# Shaping an antibody against ribosome-binding factor A

The target is ribosome-binding factor A from a Flavobacteriales bacterium: MSIRQQKIQSLLRRELATIFQRESNILFNGRFITVTHVRITPDLANANVFLSIMASKDVKADLKMIDENNWKVRKLLGERVGKTMRIIPILTFKIDDSLDLAAQIDELLK

The starting antibody Fv, with heavy (HC) and light (LC) chains each numbered sequentially: VH: EVQLQQSGPELVKPGASVKVSCKASGYISPSSYIYWVKQNHGESLEWIAYIYVYSRRAFYNQKFQGKATVTLDKSSSTAFMHLNSLTSEDSAVYYCARQEEPVMFWGQGTLVTVSA VL: QAVVTQESALTTSPGETVTLTCRSSTGAVTNFIDVNWVQEKPDHLFSGLIGVTNKRAPGVPARFSGSLTGDKAVLTITGAQTEDEAIYFCALEYGRSAVFGGGTKLTVL

A model of the two together, with the target as the first chain:
Amino acid sequence: MSIRQQKIQSLLRRELATIFQRESNILFNGRFITVTHVRITPDLANANVFLSIMASKDVKADLKMIDENNWKVRKLLGERVGKTMRIIPILTFKIDDSLDLAAQIDELLK
Amino acid sequence: EVQLQQSGPELVKPGASVKVSCKASGYISPSSYIYWVKQNHGESLEWIAYIYVYSRRAFYNQKFQGKATVTLDKSSSTAFMHLNSLTSEDSAVYYCARQEEPVMFWGQGTLVTVSA
Amino acid sequence: QAVVTQESALTTSPGETVTLTCRSSTGAVTNFIDVNWVQEKPDHLFSGLIGVTNKRAPGVPARFSGSLTGDKAVLTITGAQTEDEAIYFCALEYGRSAVFGGGTKLTVL
């Protein structure tokens, strides 16, 4: 992974985290959504954005709500980074299941 | 459904200013964008600016930088566009449009005529 | 500055499928660009049809669809009706700006 690609991933993670924080009550029913990491393709055209949703009762429904607002999140991202990025990547939101894996491993060690 | 009502027609002299209003019939969601669009004599459309209701941040077409200023009064659910230093080239119909969902909902337009 | 080009006029008949196109002078209209389609009927009656390339407004008939085909944005009317006679504008939204096409006058005979 190039140094440029790593820098862009870090920028996207920070800016998207700010967007989810600021838009929580307006777009996301007050859900506390964190961006755990971002994976961008080498051509910088597509970004997988991994999310953790605190205290979610229905993760699939929450992800659906986030996906329905994908266009607005991407618009807000472009407003924040449009001077530093020539292309605003297409965003795909995914649930970071690393905490679930850790919980499954803990259960097995009982 | 929220409807947009724009202010009435304006007849003004060159060099003057005008302020066009765009009032929502009900509550404007903070997640809304308000766009301003110019329709020229040849029926062509030009984007002027947009403003995000929540942040009140505005973004301008470079062509209209210094010409147009857009603002929002949340308490009255009214967006405003101010045009300064008017010339005959500014004579047009001006529209506001609201985007909360992917699709925009348009106001009825405001005719501005600049005549000596 | 981008120039967005549409057919100036098209004629169709009730029941026919018609395709309106929207091109950019700066290159292909890709999925990075949000495409809006707007209908203008007499006396400056503007109605949003499609936003974010392919999302229909509530109440817009299913015969209207938006897509990207090749290097251009496309509005397809499948089974045109007489009330579809109007001027159709596309707008390409890119980053923090939008550019309108010149509009297509659709006549339905």

All structures and binding outcomes here are predictions from a modelled interface, not measurements.

## The loops around target Lys75

With HC Tyr33Phe + HC Glu101Lys + LC Thr30Phe + LC Arg96Asn, the modelled interface improves. HC residue 33 gives up its hydrogen bond to target Glu79, but its ring stays against target Lys72 and Lys75 and adds Trp71. LC Arg96 sat beside target Lys83, whereas the neutral Asn meets target Lys75, Gly78 and Glu79, plausibly relieving charge repulsion. The other two positions make little or no contact. No mutation can be credited alone, and all four enter the working design.

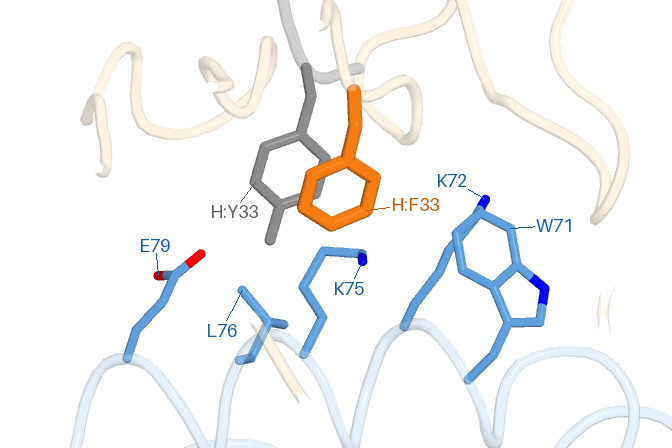
HC Tyr33Phe among target Trp71, Lys72, Lys75 and Glu79, with the old side chain gray, the new one orange and target residues blue. Throughout, dashed lines are the polar contacts of just the one model drawn; only those that persist from model to model count as bonds in the text.

HC Gln99Trp + LC Gly95Gln makes predicted binding much weaker. HC residue 99 still touches target Trp71, and LC Gln95 gains hydrogen bonds to the target backbone at Gly82, Met85 and Arg86. However, HC Glu100 loses its backbone hydrogen bond to target Lys72, and LC Asn96 leaves target Lys75 and Gly78. The added bulk may cost more than the new bonds return.

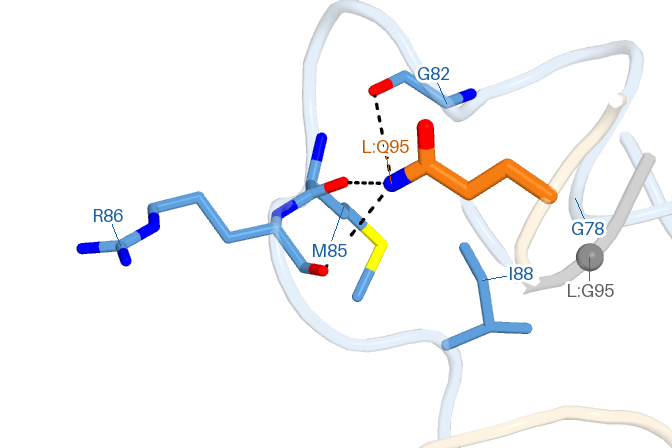
LC Gly95Gln near target Gly82, Met85 and Arg86, with the old binder overlaid on the new pose.

## The heavy chain beside target Glu23 and Glu79

After HC Tyr54Asp + HC Pro102Gln, the modelled interface deteriorates sharply. HC Tyr54 rested against target Glu23 and Ile26. Asp keeps the Ile26 contact but brings a negative charge close to Glu23, a likely source of repulsion. HC residue 102 only grazes target Trp71 in either form.

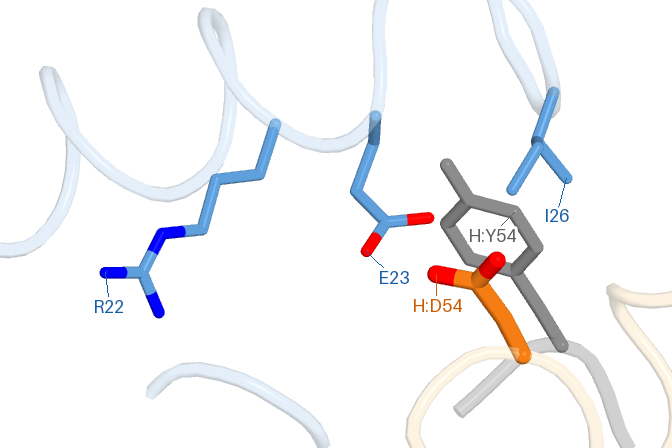
HC Tyr54Asp beside target Arg22, Glu23 and Ile26.

HC Tyr35Arg + HC Tyr50Asp + HC Tyr52Arg + LC Phe32Gly gives far weaker predicted binding. The mutant cannot be placed reliably, so its contacts are unknown. The three tyrosines formed hydrogen bonds to target Lys75, Glu79 and Glu23 respectively, while LC Phe32 made little contact. In the old pose, HC Arg35 and HC Asp50 would each face a like charge.

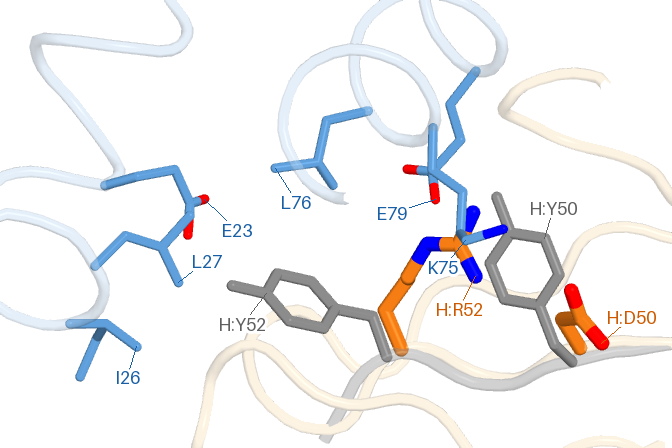
HC Tyr52Arg + HC Tyr50Asp overlaid on the earlier pose, near target Glu23, Lys75 and Glu79.

With HC Tyr50Ile + HC Glu100Ala + LC Asn31Asp + LC Asp34Glu, the modelled interaction gets much weaker, and no dependable pose emerges. Ile cannot reproduce the hydrogen bond from HC Tyr50 to target Glu79, which may contribute. HC Glu100 had a backbone hydrogen bond to target Lys72, and both LC residues were peripheral.

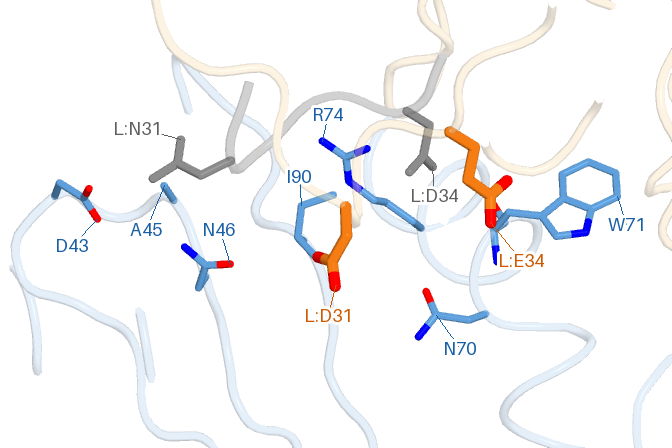
LC Asp34Glu + LC Asn31Asp on the earlier pose, near target Ala45, Asn46, Trp71 and Ile90.

For HC Phe33Trp + HC Tyr52Trp + HC Gln99Glu + LC Ile33Trp, predicted binding is far weaker and the pose uncertain. HC Phe33 fitted against target Trp71, Lys72 and Lys75, where a larger ring may be crowded. The mutant also replaces HC Tyr52, a hydrogen-bond partner of target Glu23, puts a charge by target Trp71 and adds bulk near target Arg74.

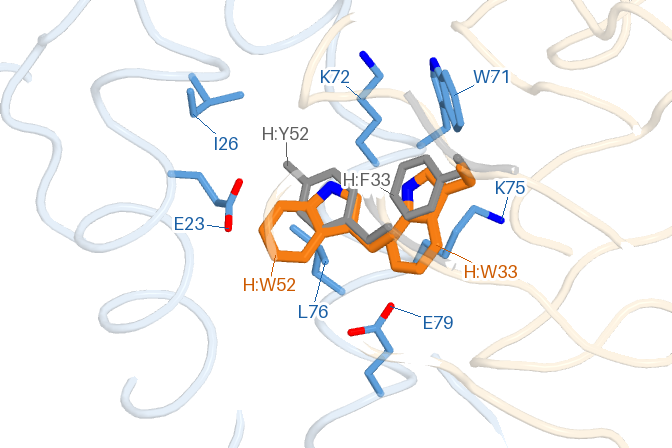
HC Phe33Trp + HC Tyr52Trp on the earlier pose, with target Glu23, Trp71, Lys72 and Lys75.

## Along the target helix from Trp71 to Glu79

HC Phe59Met + LC Asp34Arg weakens the modelled interaction. Met keeps the ring's contact with target Glu79, and LC residue 34, formerly at the edge of target Trp71, reaches target Ile90. LC Asn96 trades contact with target Lys75 and Glu79 for a hydrogen bond to the Gly78 backbone. These mixed changes do not clearly explain the decline.

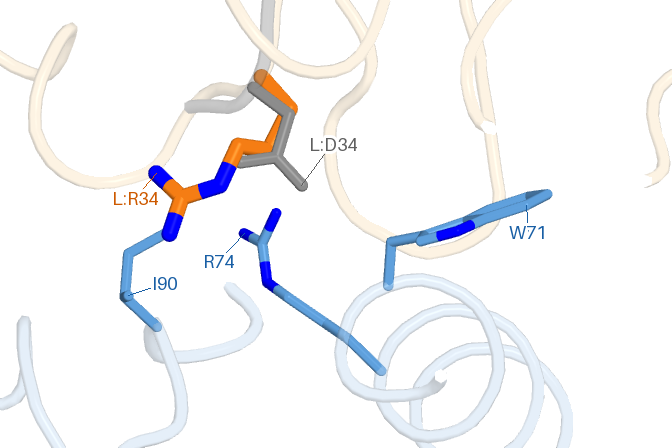
LC Asp34Arg with target Trp71, Arg74 and Ile90.

Under HC Phe33Glu + HC Tyr50Lys, the modelled interface deteriorates greatly, leaving no trustworthy pose. The new charges look complementary to target Lys72, Lys75 and Glu79. But those long side chains also offer nonpolar stems, and the lost aromatic rings probably cover them better than flexible, charged replacements can.

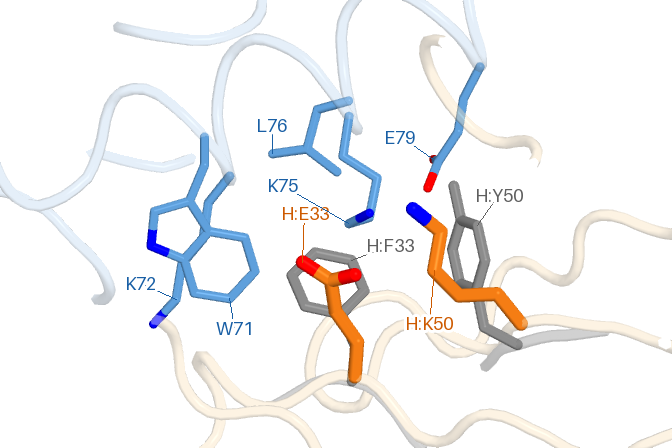
HC Phe33Glu + HC Tyr50Lys on the earlier pose, facing target Lys72, Lys75 and Glu79.

LC Asp34Ser + LC Val52Leu leaves predicted binding about the same. Ser drops a marginal contact with target Trp71, while Leu lies against that ring as Val did. Gains and losses elsewhere appear to balance, and neither mutation is carried forward.

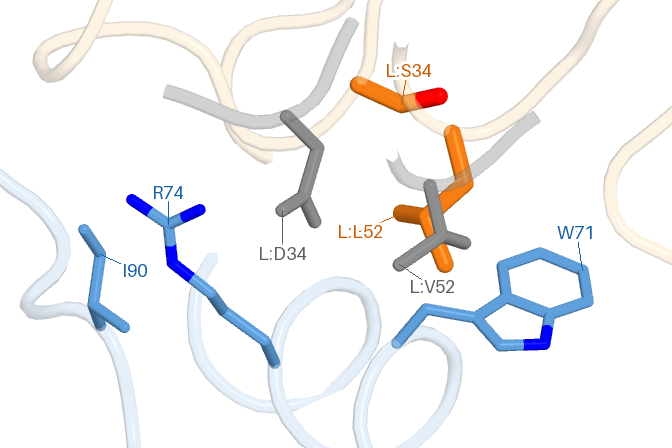
LC Val52Leu + LC Asp34Ser around target Trp71, Arg74 and Ile90.

## The heavy-chain aromatic patch

With HC Tyr54Val + LC Asp34Pro, predicted binding is much weaker. Val still touches target Ile26 but no longer covers Glu23. As with Asp at this position, a shorter side chain may lack the necessary reach. LC Pro34 gains contact with target Arg74, though proline also constrains the backbone and could share the blame.

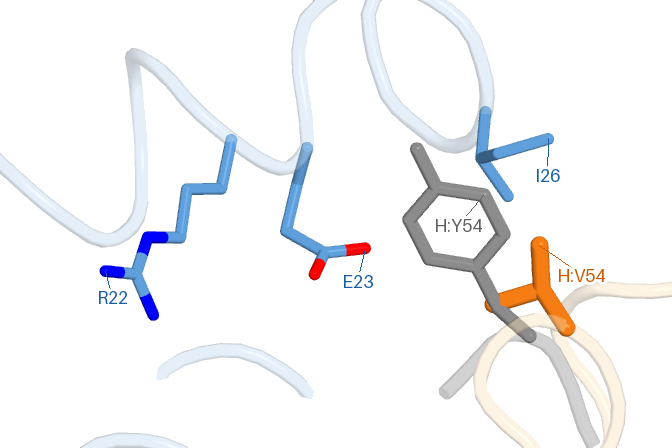
HC Tyr54Val beside target Arg22, Glu23 and Ile26.

HC Tyr50Leu + HC Tyr52Asn makes the modelled interaction far weaker. Leu loses the tyrosine's hold on target Lys75 and Glu79. HC residue 52 leaves target Glu23 and Leu76 and hydrogen-bonds to Glu79 instead. The pose shifts and HC Phe33 comes off target Trp71 and Lys72, suggesting that this tyrosine pair helps position its neighbours.

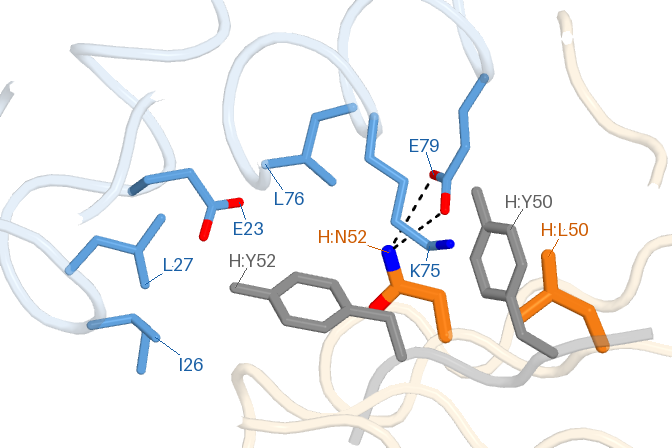
HC Tyr52Asn + HC Tyr50Leu with target Glu23, Lys75, Leu76 and Glu79.

After HC Phe33Gln + HC Tyr52Lys + HC Gln99Val + LC Gly95Ile, the modelled interface deteriorates severely, and the binder's placement is unresolved. The rings that met target Glu23, Trp71, Lys72, Lys75 and Leu76 are gone. HC residue 99 shortens beside target Trp71, and LC residue 95 grows near target Lys75. Their separate effects are unknown.

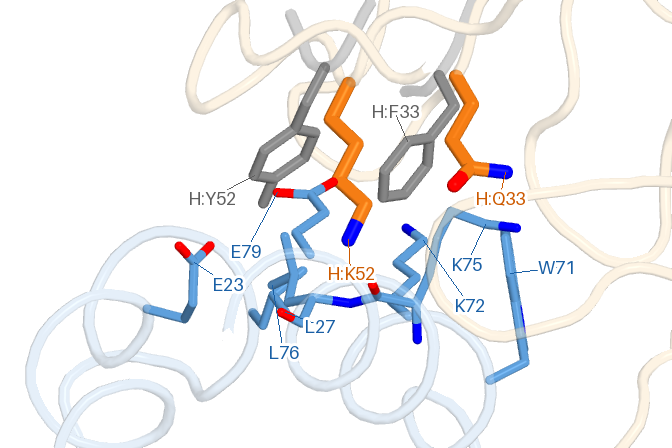
HC Phe33Gln + HC Tyr52Lys on the earlier pose, near target Glu23, Trp71 and Lys75.

For HC Phe33Leu + LC Asn96Ser, predicted binding is much weaker, with no reliable structure to inspect. Both original residues touched target Lys75. Leu is hydrophobic but lacks a flat face, and Ser is shorter than Asn, so either could loosen the fit.

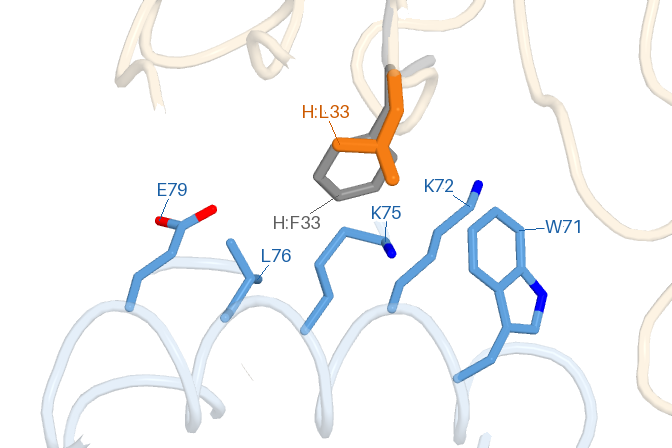
HC Phe33Leu on the earlier pose, among target Trp71, Lys72 and Lys75.

## The light-chain loops near target Arg74 and Lys75

With LC Phe32Ile + LC Asp34His, the modelled interaction gets stronger. Before and after, these positions only brush the target, around Arg74 and Trp71 respectively, so the benefit is probably indirect. Neighbouring LC Ile33 gains a backbone hydrogen bond to target Arg74 and contact with Lys75, and LC Asn31 settles against target Ile87. LC Asn96 loses contact with target Lys75 and Gly78. Both mutations join the working design.

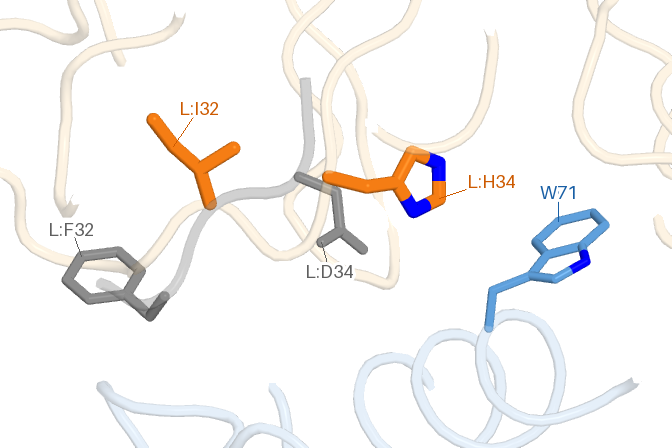
LC Phe32Ile + LC Asp34His with target Trp71, the old binder overlaid on the new pose.

HC Tyr35Ala + LC Asn31Leu leaves predicted binding far weaker than in the updated working design, and the pose is in doubt. Ala removes the hydroxyl that bonded to target Lys75. LC Asn31 touched target Ile87 and paired backbone to backbone with Arg86. Leu could keep such a bond in principle, but might disturb the loop.

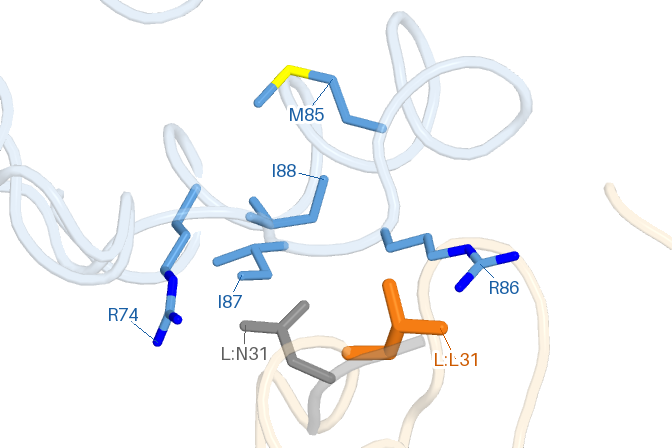
LC Asn31Leu on the earlier pose, near target Arg86 and Ile87.

With HC Tyr50Arg + LC Gly95Ser, the modelled interface deteriorates markedly and has no well-defined pose. In the working design, HC Tyr50 hydrogen-bonds to target Lys75 and Glu79, and the LC Gly95 backbone bonds to that same lysine. Arg could pair with the glutamate but may repel the lysine, while even Ser may crowd the glycine's site.

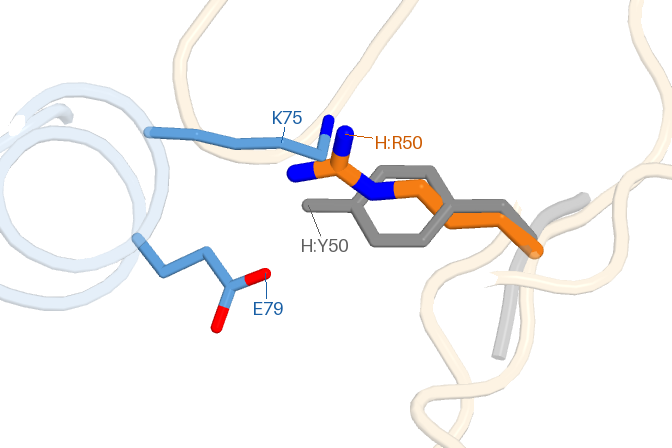
HC Tyr50Arg on the earlier pose, beside target Lys75 and Glu79.

## The whole interface

The best design overall carries HC Tyr33Phe + HC Glu101Lys + LC Thr30Phe + LC Phe32Ile + LC Asp34His + LC Arg96Asn, and its predicted binding is stronger than the starting antibody's.

Its sequence: VH: EVQLQQSGPELVKPGASVKVSCKASGYISPSSFIYWVKQNHGESLEWIAYIYVYSRRAFYNQKFQGKATVTLDKSSSTAFMHLNSLTSEDSAVYYCARQEKPVMFWGQGTLVTVSA VL: QAVVTQESALTTSPGETVTLTCRSSTGAVFNIIHVNWVQEKPDHLFSGLIGVTNKRAPGVPARFSGSLTGDKAVLTITGAQTEDEAIYFCALEYGNSAVFGGGTKLTVL

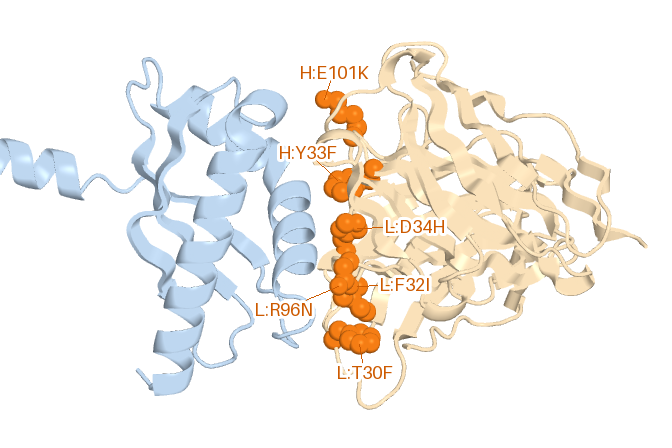
The final complex, with the target pale blue, the binder pale orange and side chains that differ from the start as orange spheres.

The predictions favor aromatic side chains across this target's helices. HC Phe33 covers target Trp71, Lys72, Lys75 and Leu76. Tyrosines add hydrogen bonds: HC Tyr35 to target Lys75, HC Tyr50 to target Lys75 and Glu79, and HC Tyr52 to target Glu23. HC Tyr54 bonds to the target Arg22 backbone while lying over Glu23 and Ile26.

Acidic residues suit the target's lysines when placed as HC Glu100 and LC Glu93 are, in salt bridges with Lys72 and Lys75 respectively. The models also favor a small LC Gly95, a neutral LC Asn96, and a loop that presents the backbones of LC Asn31 and Ile33 to target Arg86 and Arg74.

They argue against swapping the central rings for charged or smaller side chains, placing an acid at HC 54 beside target Glu23, or enlarging LC Gly95. Because every mutant combines several changes, each of these preferences remains an inference.